Designing a nanobody against a DUF1508 domain-containing protein

The target is a DUF1508 domain-containing protein from Oceanospirillales: MPFTFEISPAEQGLQHFRLLDGQGNTLILGGEYETKELTESVIQKVRVGSMMSQFIAKCATPDGGMFFVIKDESGTVLAKSELFENEMDFNNTLHKVRESACIAQISYS

The starting nanobody is: QVQLQESGGGLVQPGGSLRLSCAASGTIDSLDNAGWYRQAPGKERELVASINGDGGTNYAESVEGRFTISRDNVKNTLYLQMNSLKPEDTAMYYCRDRIWYSWGQGTQVTVSS

Structure prediction before any mutation:
């Protein structure tokens, strides 16, 4: 199964998106948006940001957890990963996102 | 995560004005995609105003023309300027970060003669 951006309903009539791998696991989660069209525009920025290391920030929590975010040119956070406890899973997921987000198609649920 | 603290609520007469503030703090403290919601006693929480990363805004019909959402990226603070207040605007007002899915604890606005 190909990797896909899934747009789906969020709370209070909003929309959000996820990048899913071929098994349906969430690799990154976006924010909440008023419309499908706005959500699609943010996905396009995520595609671009995923290809450029300066738009990807690696973050750590005080407890030693790791996550990454994808930003736009203004520094606005567009999407975030789950929290990882080990570096191998972190690096593997980041690698998948960087290889797949630029070409992943949009689906709606 | 992001922690949000609202301020600026209070008691005001009809026709008056208030300015609400929401300060963000935490690991990543941007309020670029955020909104103000309100909840009156016995009612569901409803969107009042929102602002997205591009600076685009959206307002509930009941407040359009009277309320203005804005943000200060230097202070990491979201504002709601509320003019021409009506008794119907009485509610607890909440700030929402739409990237981190976070809520503040709320600030009470009461419009009463």

Every structure here is computed, and every effect on binding is a prediction drawn from how a model rates the interface, with nothing measured.

Round 1. Problem: What does R to L at position 98, in the nanobody's CDR3, do? Solution: The modelled interface deteriorates sharply. R98 lies against target L14 and E32 and forms a salt bridge with E34, whereas the leucine variant cannot be placed reliably. Losing the positive charge beside two glutamates is a likely cause.

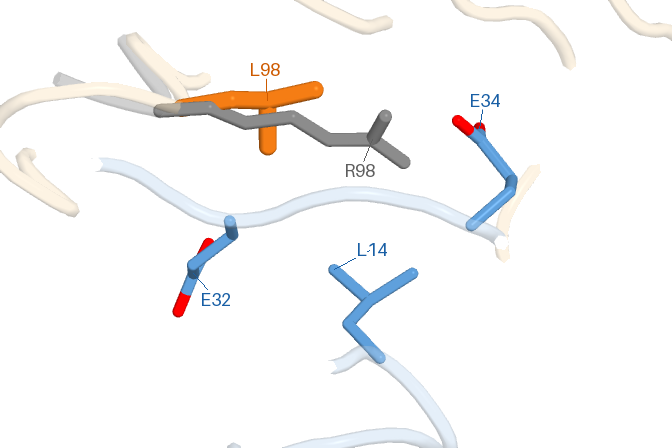
R to L at position 98, overlaid on the earlier pose, with the old side chain gray, the new orange, and target L14, E32 and E34 blue. These views use one predicted model apiece and draw its polar contacts as dashes; the text goes by what most predictions agree on, which may be fewer bonds.

Round 2. Problem: What about R to H at position 98 with Y to T at position 101, both in CDR3? Solution: The modelled interface deteriorates. Histidine keeps the backbone hydrogen bond to target E32 but loses the E34 salt bridge. Threonine gives up tyrosine's hydrogen bonds to target H16 and the G30 backbone. Either loss could matter.

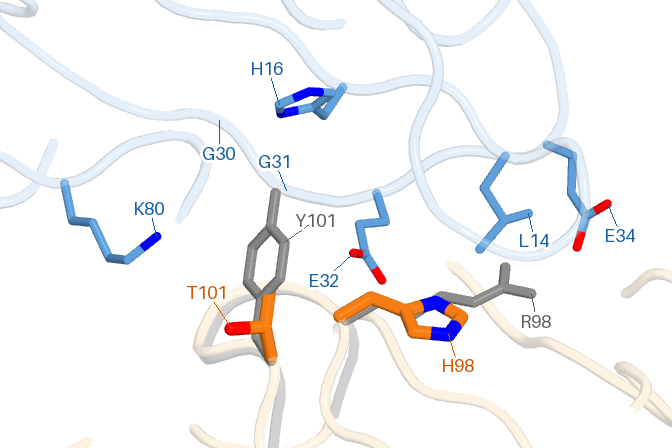
R to H at position 98 and Y to T at position 101, with target H16, G30, E32 and E34.

Round 3. Problem: How does I to A at position 28, in CDR1, fare alongside I to V at position 99, in CDR3? Solution: The modelled interface holds about level, and the starting nanobody remains the working design. Alanine loses most of the packing against target C59, F67 and V69, apparently at little cost. Valine preserves contact with target V77 and a backbone hydrogen bond to K80.

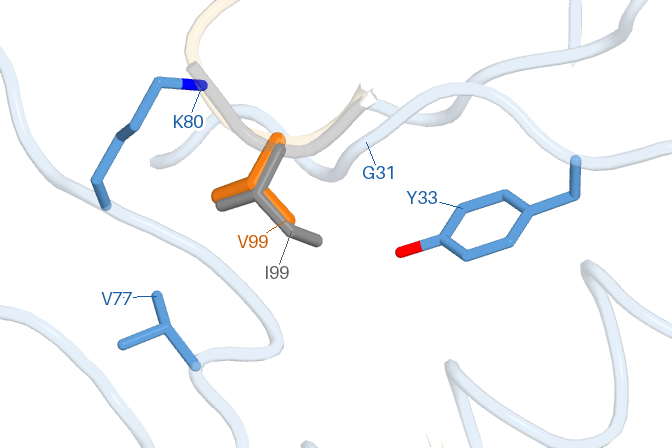
I to V at position 99, with target V77 and K80.

Round 4. Problem: What follows from D to S at position 54, in CDR2, plus R to Q at position 98? Solution: The modelled interface deteriorates badly. Residue 54 only grazes target K45 either way. Glutamine, polar but uncharged, loses the salt bridge to target E34, and binder N33 loses its hydrogen bond to target E32. Charge again seems important, though the substitutions are not separated.

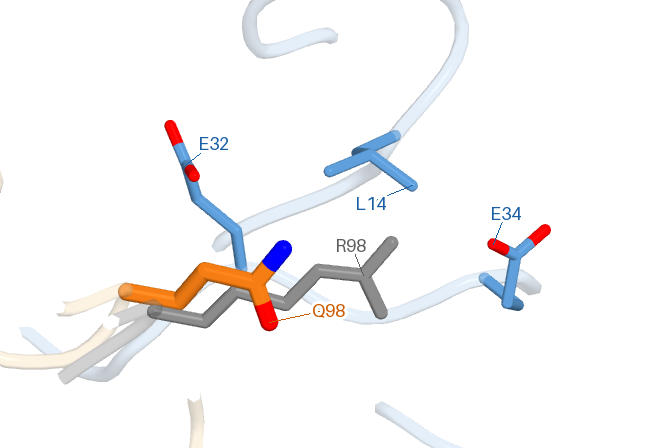
R to Q at position 98, with target L14, E32 and E34.

Round 5. Problem: What happens with Y to L at position 101? Solution: The modelled interface deteriorates greatly. Tyrosine rests against target L29, G31 and E32 while hydrogen bonding to H16 and G30. Leucine has neither ring nor hydroxyl, which may be why no dependable bound arrangement emerges.

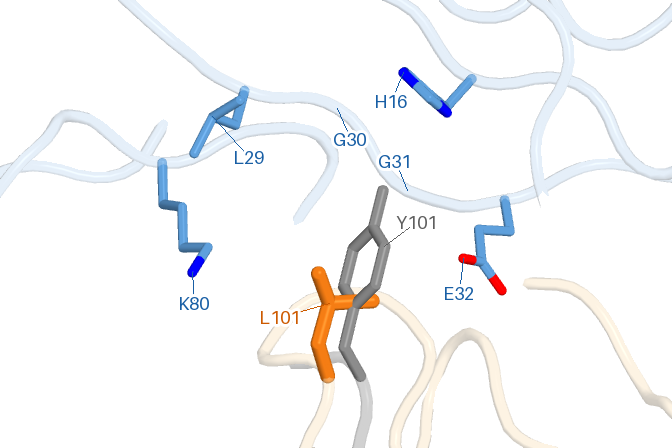
Y to L at position 101, with target H16, L29 and G30.

Round 6. Problem: Take G to I at position 56, in CDR2, with W to F at position 100, in CDR3. What results? Solution: The modelled interface improves, and both enter the working design. Isoleucine brushes target L38, where glycine had no lasting contact. The smaller ring keeps target F67 and K80 but leaves V69. Binder D32 and L47 gain hydrogen bonds to target V77 and Q12 respectively, suggesting a better overall fit that neither substitution can claim alone.

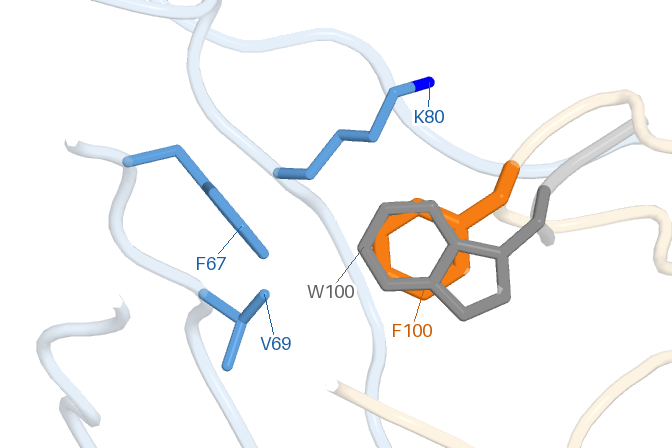
W to F at position 100, with target F67, V69 and K80.

Round 7. Problem: What is the effect of T to D at position 27, in CDR1? Solution: The modelled interface deteriorates. Threonine touches target C59 and F67, while aspartate keeps F67 and trades C59 for T61. A charge may be poorly suited to this largely nonpolar patch.

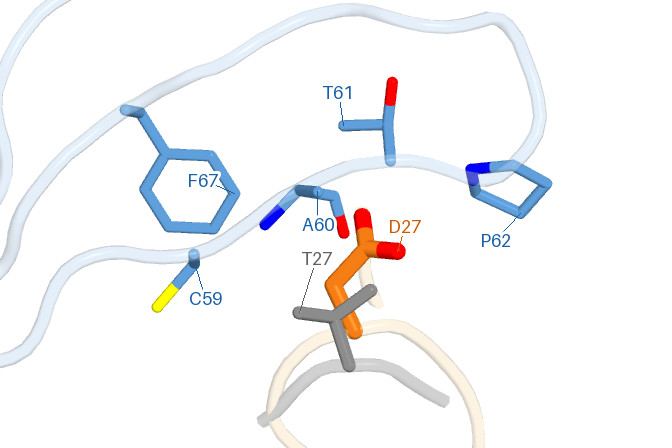
T to D at position 27, with target C59, T61 and F67.

Round 8. Problem: How does D to L at position 32, in CDR1, combine with R to L at position 98? Solution: The modelled interface deteriorates severely. In the working design, D32 contacts target T76 and hydrogen bonds to the V77 backbone, while R98 pairs with target E34. The variant's placement is uncertain. Leucine at 98 does this alone in round 1, so little can be learned about position 32.

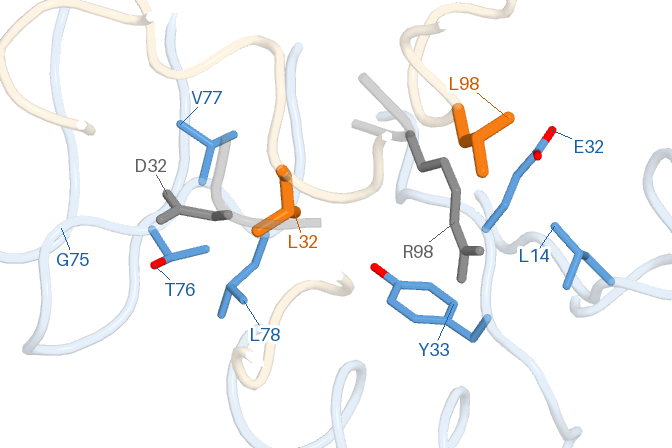
D to L at position 32 and R to L at position 98, with target E32, T76 and V77.

Round 9. Problem: What does Y to T at position 101 do by itself? Solution: The modelled interface deteriorates steeply. Threonine merely skims target E32, and binder I99 loses its backbone bond to target K80. A hydroxyl on so short a side chain apparently cannot reach tyrosine's partners, target H16 and G30.

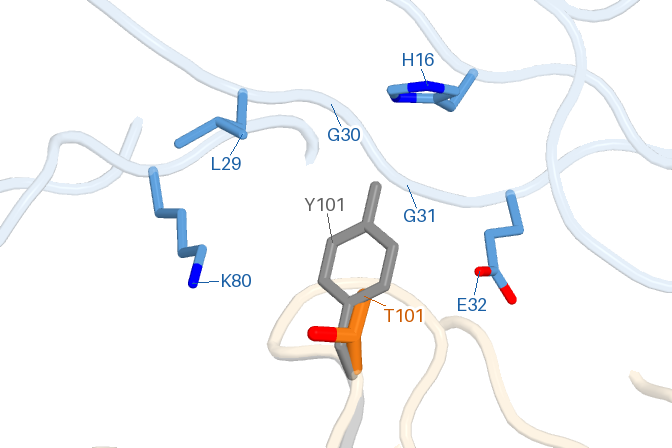
Y to T at position 101, with target H16, G30 and E32.

Round 10. Problem: What comes of D to Q at position 54 with I to L at position 99? Solution: The modelled interface is essentially unchanged, and neither is kept. In the working design, D54 forms a salt bridge with target K45 but sits near the like-charged D72. Glutamine removes both attraction and repulsion, which may cancel. Leucine reproduces isoleucine's contacts with target V77 and K80.

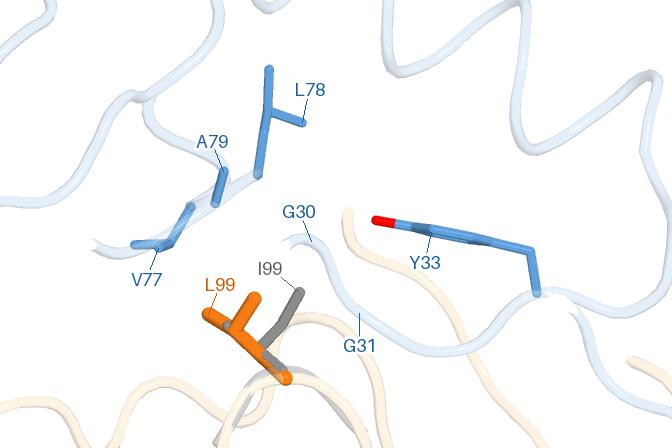
I to L at position 99, with target G30, V77 and A79.

Round 11. Problem: And if N to H at position 58, in CDR2, accompanies I to L at position 99? Solution: The modelled interface improves, and the working design takes both. Residue 58 still lies against target E34, and residue 99 still meets target V77 and K80. Comparison with round 10 hints at histidine without isolating it, and the contacts do not explain the gain.

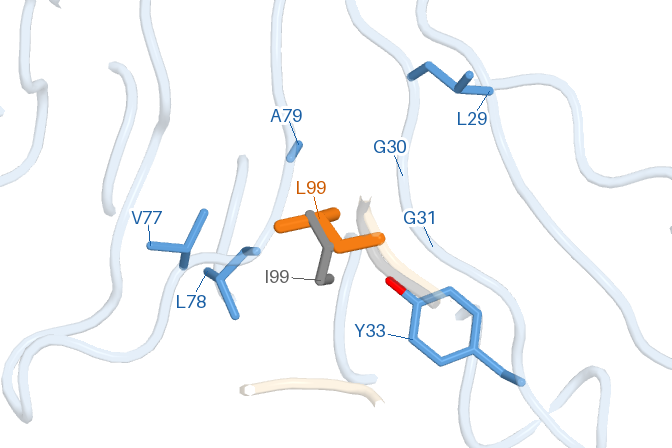
I to L at position 99, with target L29, Y33 and V77.

Round 12. Problem: How does the design respond to N to S at position 33, in CDR1? Solution: The modelled interface deteriorates sharply. Asparagine hydrogen bonds to the backbone of target E32, which serine scarcely reaches, and binder L99 loses its bond to target K80. The longer amide may help hold both loops in place on the target.

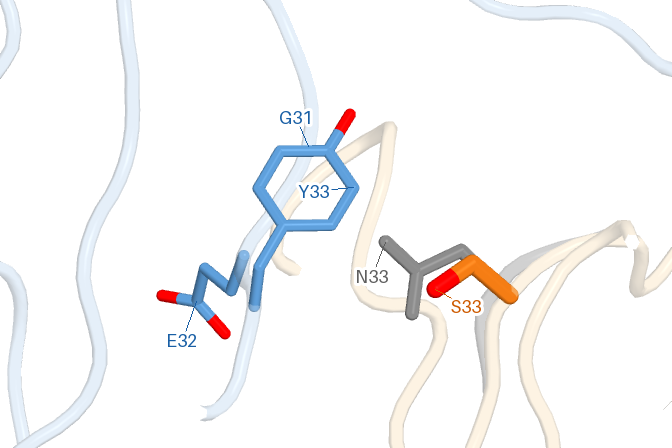
N to S at position 33, with target G31, E32 and Y33.

Round 13. Problem: What about N to F at position 52, in CDR2? Solution: The modelled interface improves, and the substitution is carried forward. Asparagine has no persistent partner, whereas phenylalanine nestles among target Y33, L38, V42 and T76. Binder L99 also gains target G30 and A79, while binder D54 loses its charge interactions with target K45 and D72. Covering a mostly hydrophobic patch probably explains the benefit.

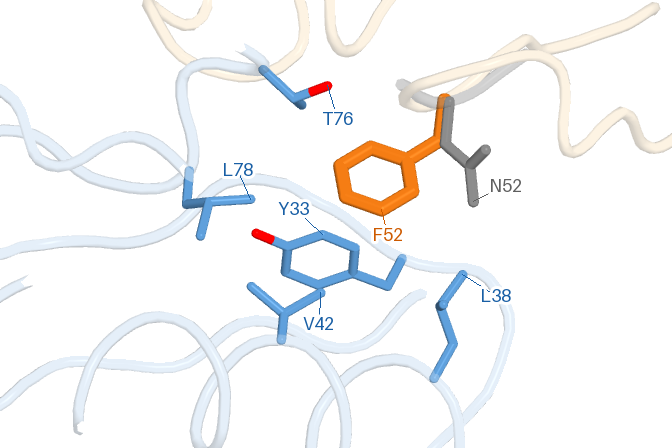
N to F at position 52, with target Y33, L38, V42 and T76.

Round 14. Problem: What do F to A at position 52 and Y to E at position 101 do together? Solution: The modelled interface deteriorates greatly. Neither new residue stays in contact with the target, and binder R98 loses its backbone pairing with target E32. Alanine is probably too small for the hydrophobic patch, and glutamate may be repelled by target E32, but their shares are unknown.

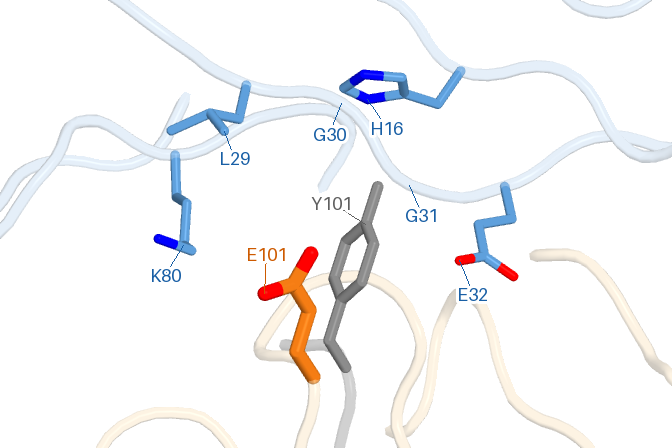
Y to E at position 101, with target H16, G30 and E32.

Round 15. Problem: What follows from F to K at position 100? Solution: The modelled interface deteriorates severely. Phenylalanine lies against target F67 and K80, while the lysine variant finds no trustworthy placement. Lysine likely forfeits aromatic packing while bringing a positive charge toward K80.

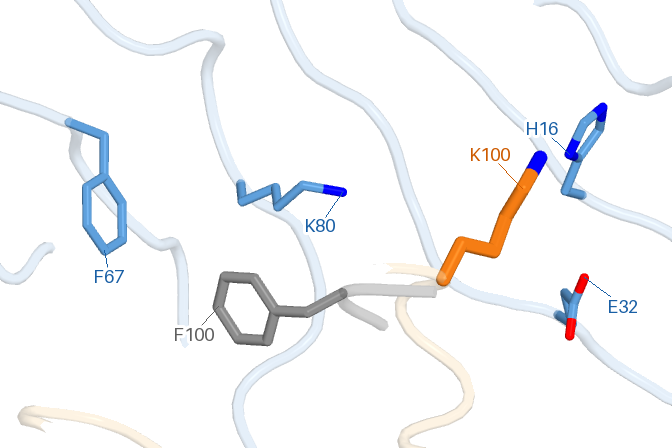
F to K at position 100, overlaid on the earlier pose, with target F67 and K80.

Round 16. Problem: How does S to Y at position 30, in CDR1, fare with G to S at position 53, in CDR2? Solution: The modelled interface deteriorates, so both are dropped. Tyrosine loses serine's faint touch on target V77. Yet S53 turns a glancing contact with target T76 into a hydrogen bond, and binder I56 settles against target L38. The contacts do not account for the decline.

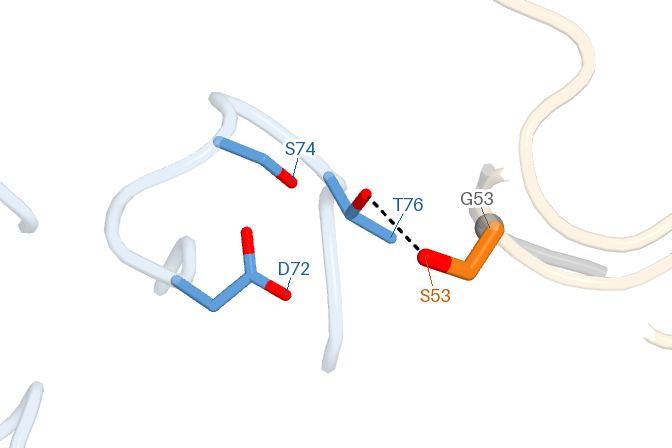
G to S at position 53, with target D72, S74 and T76.

The best design comes from round 13, with a predicted interface far better than the starting one. It carries N to F at position 52, G to I at position 56, N to H at position 58, I to L at position 99 and W to F at position 100.

Its sequence is: QVQLQESGGGLVQPGGSLRLSCAASGTIDSLDNAGWYRQAPGKERELVASIFGDGITHYAESVEGRFTISRDNVKNTLYLQMNSLKPEDTAMYYCRDRLFYSWGQGTQVTVSS

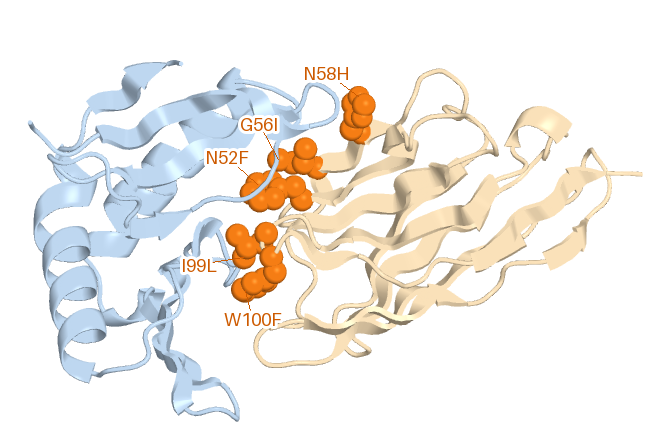
The final complex, with the target pale blue, the binder pale orange and the substituted side chains as orange spheres.

What does this target want from a binder? The predictions favor a CDR3 with arginine at 98 facing target E32 and E34, an aromatic ring at 100 against target F67 and K80, and tyrosine at 101 reaching target H16 and G30. Position 99 appears to accept valine, isoleucine or leucine, perhaps because its hydrogen bond uses the backbone. Outside CDR3, they favor asparagine at 33 for the target's E32 backbone and phenylalanine at 52 for the patch around target Y33, L38 and V42.

They disfavor replacing the arginine at 98, shortening the side chain at 33, removing the ring at 101, and putting aspartate at 27 or lysine at 100, both beside target F67. An added hydrogen bond is no guarantee of better predicted binding.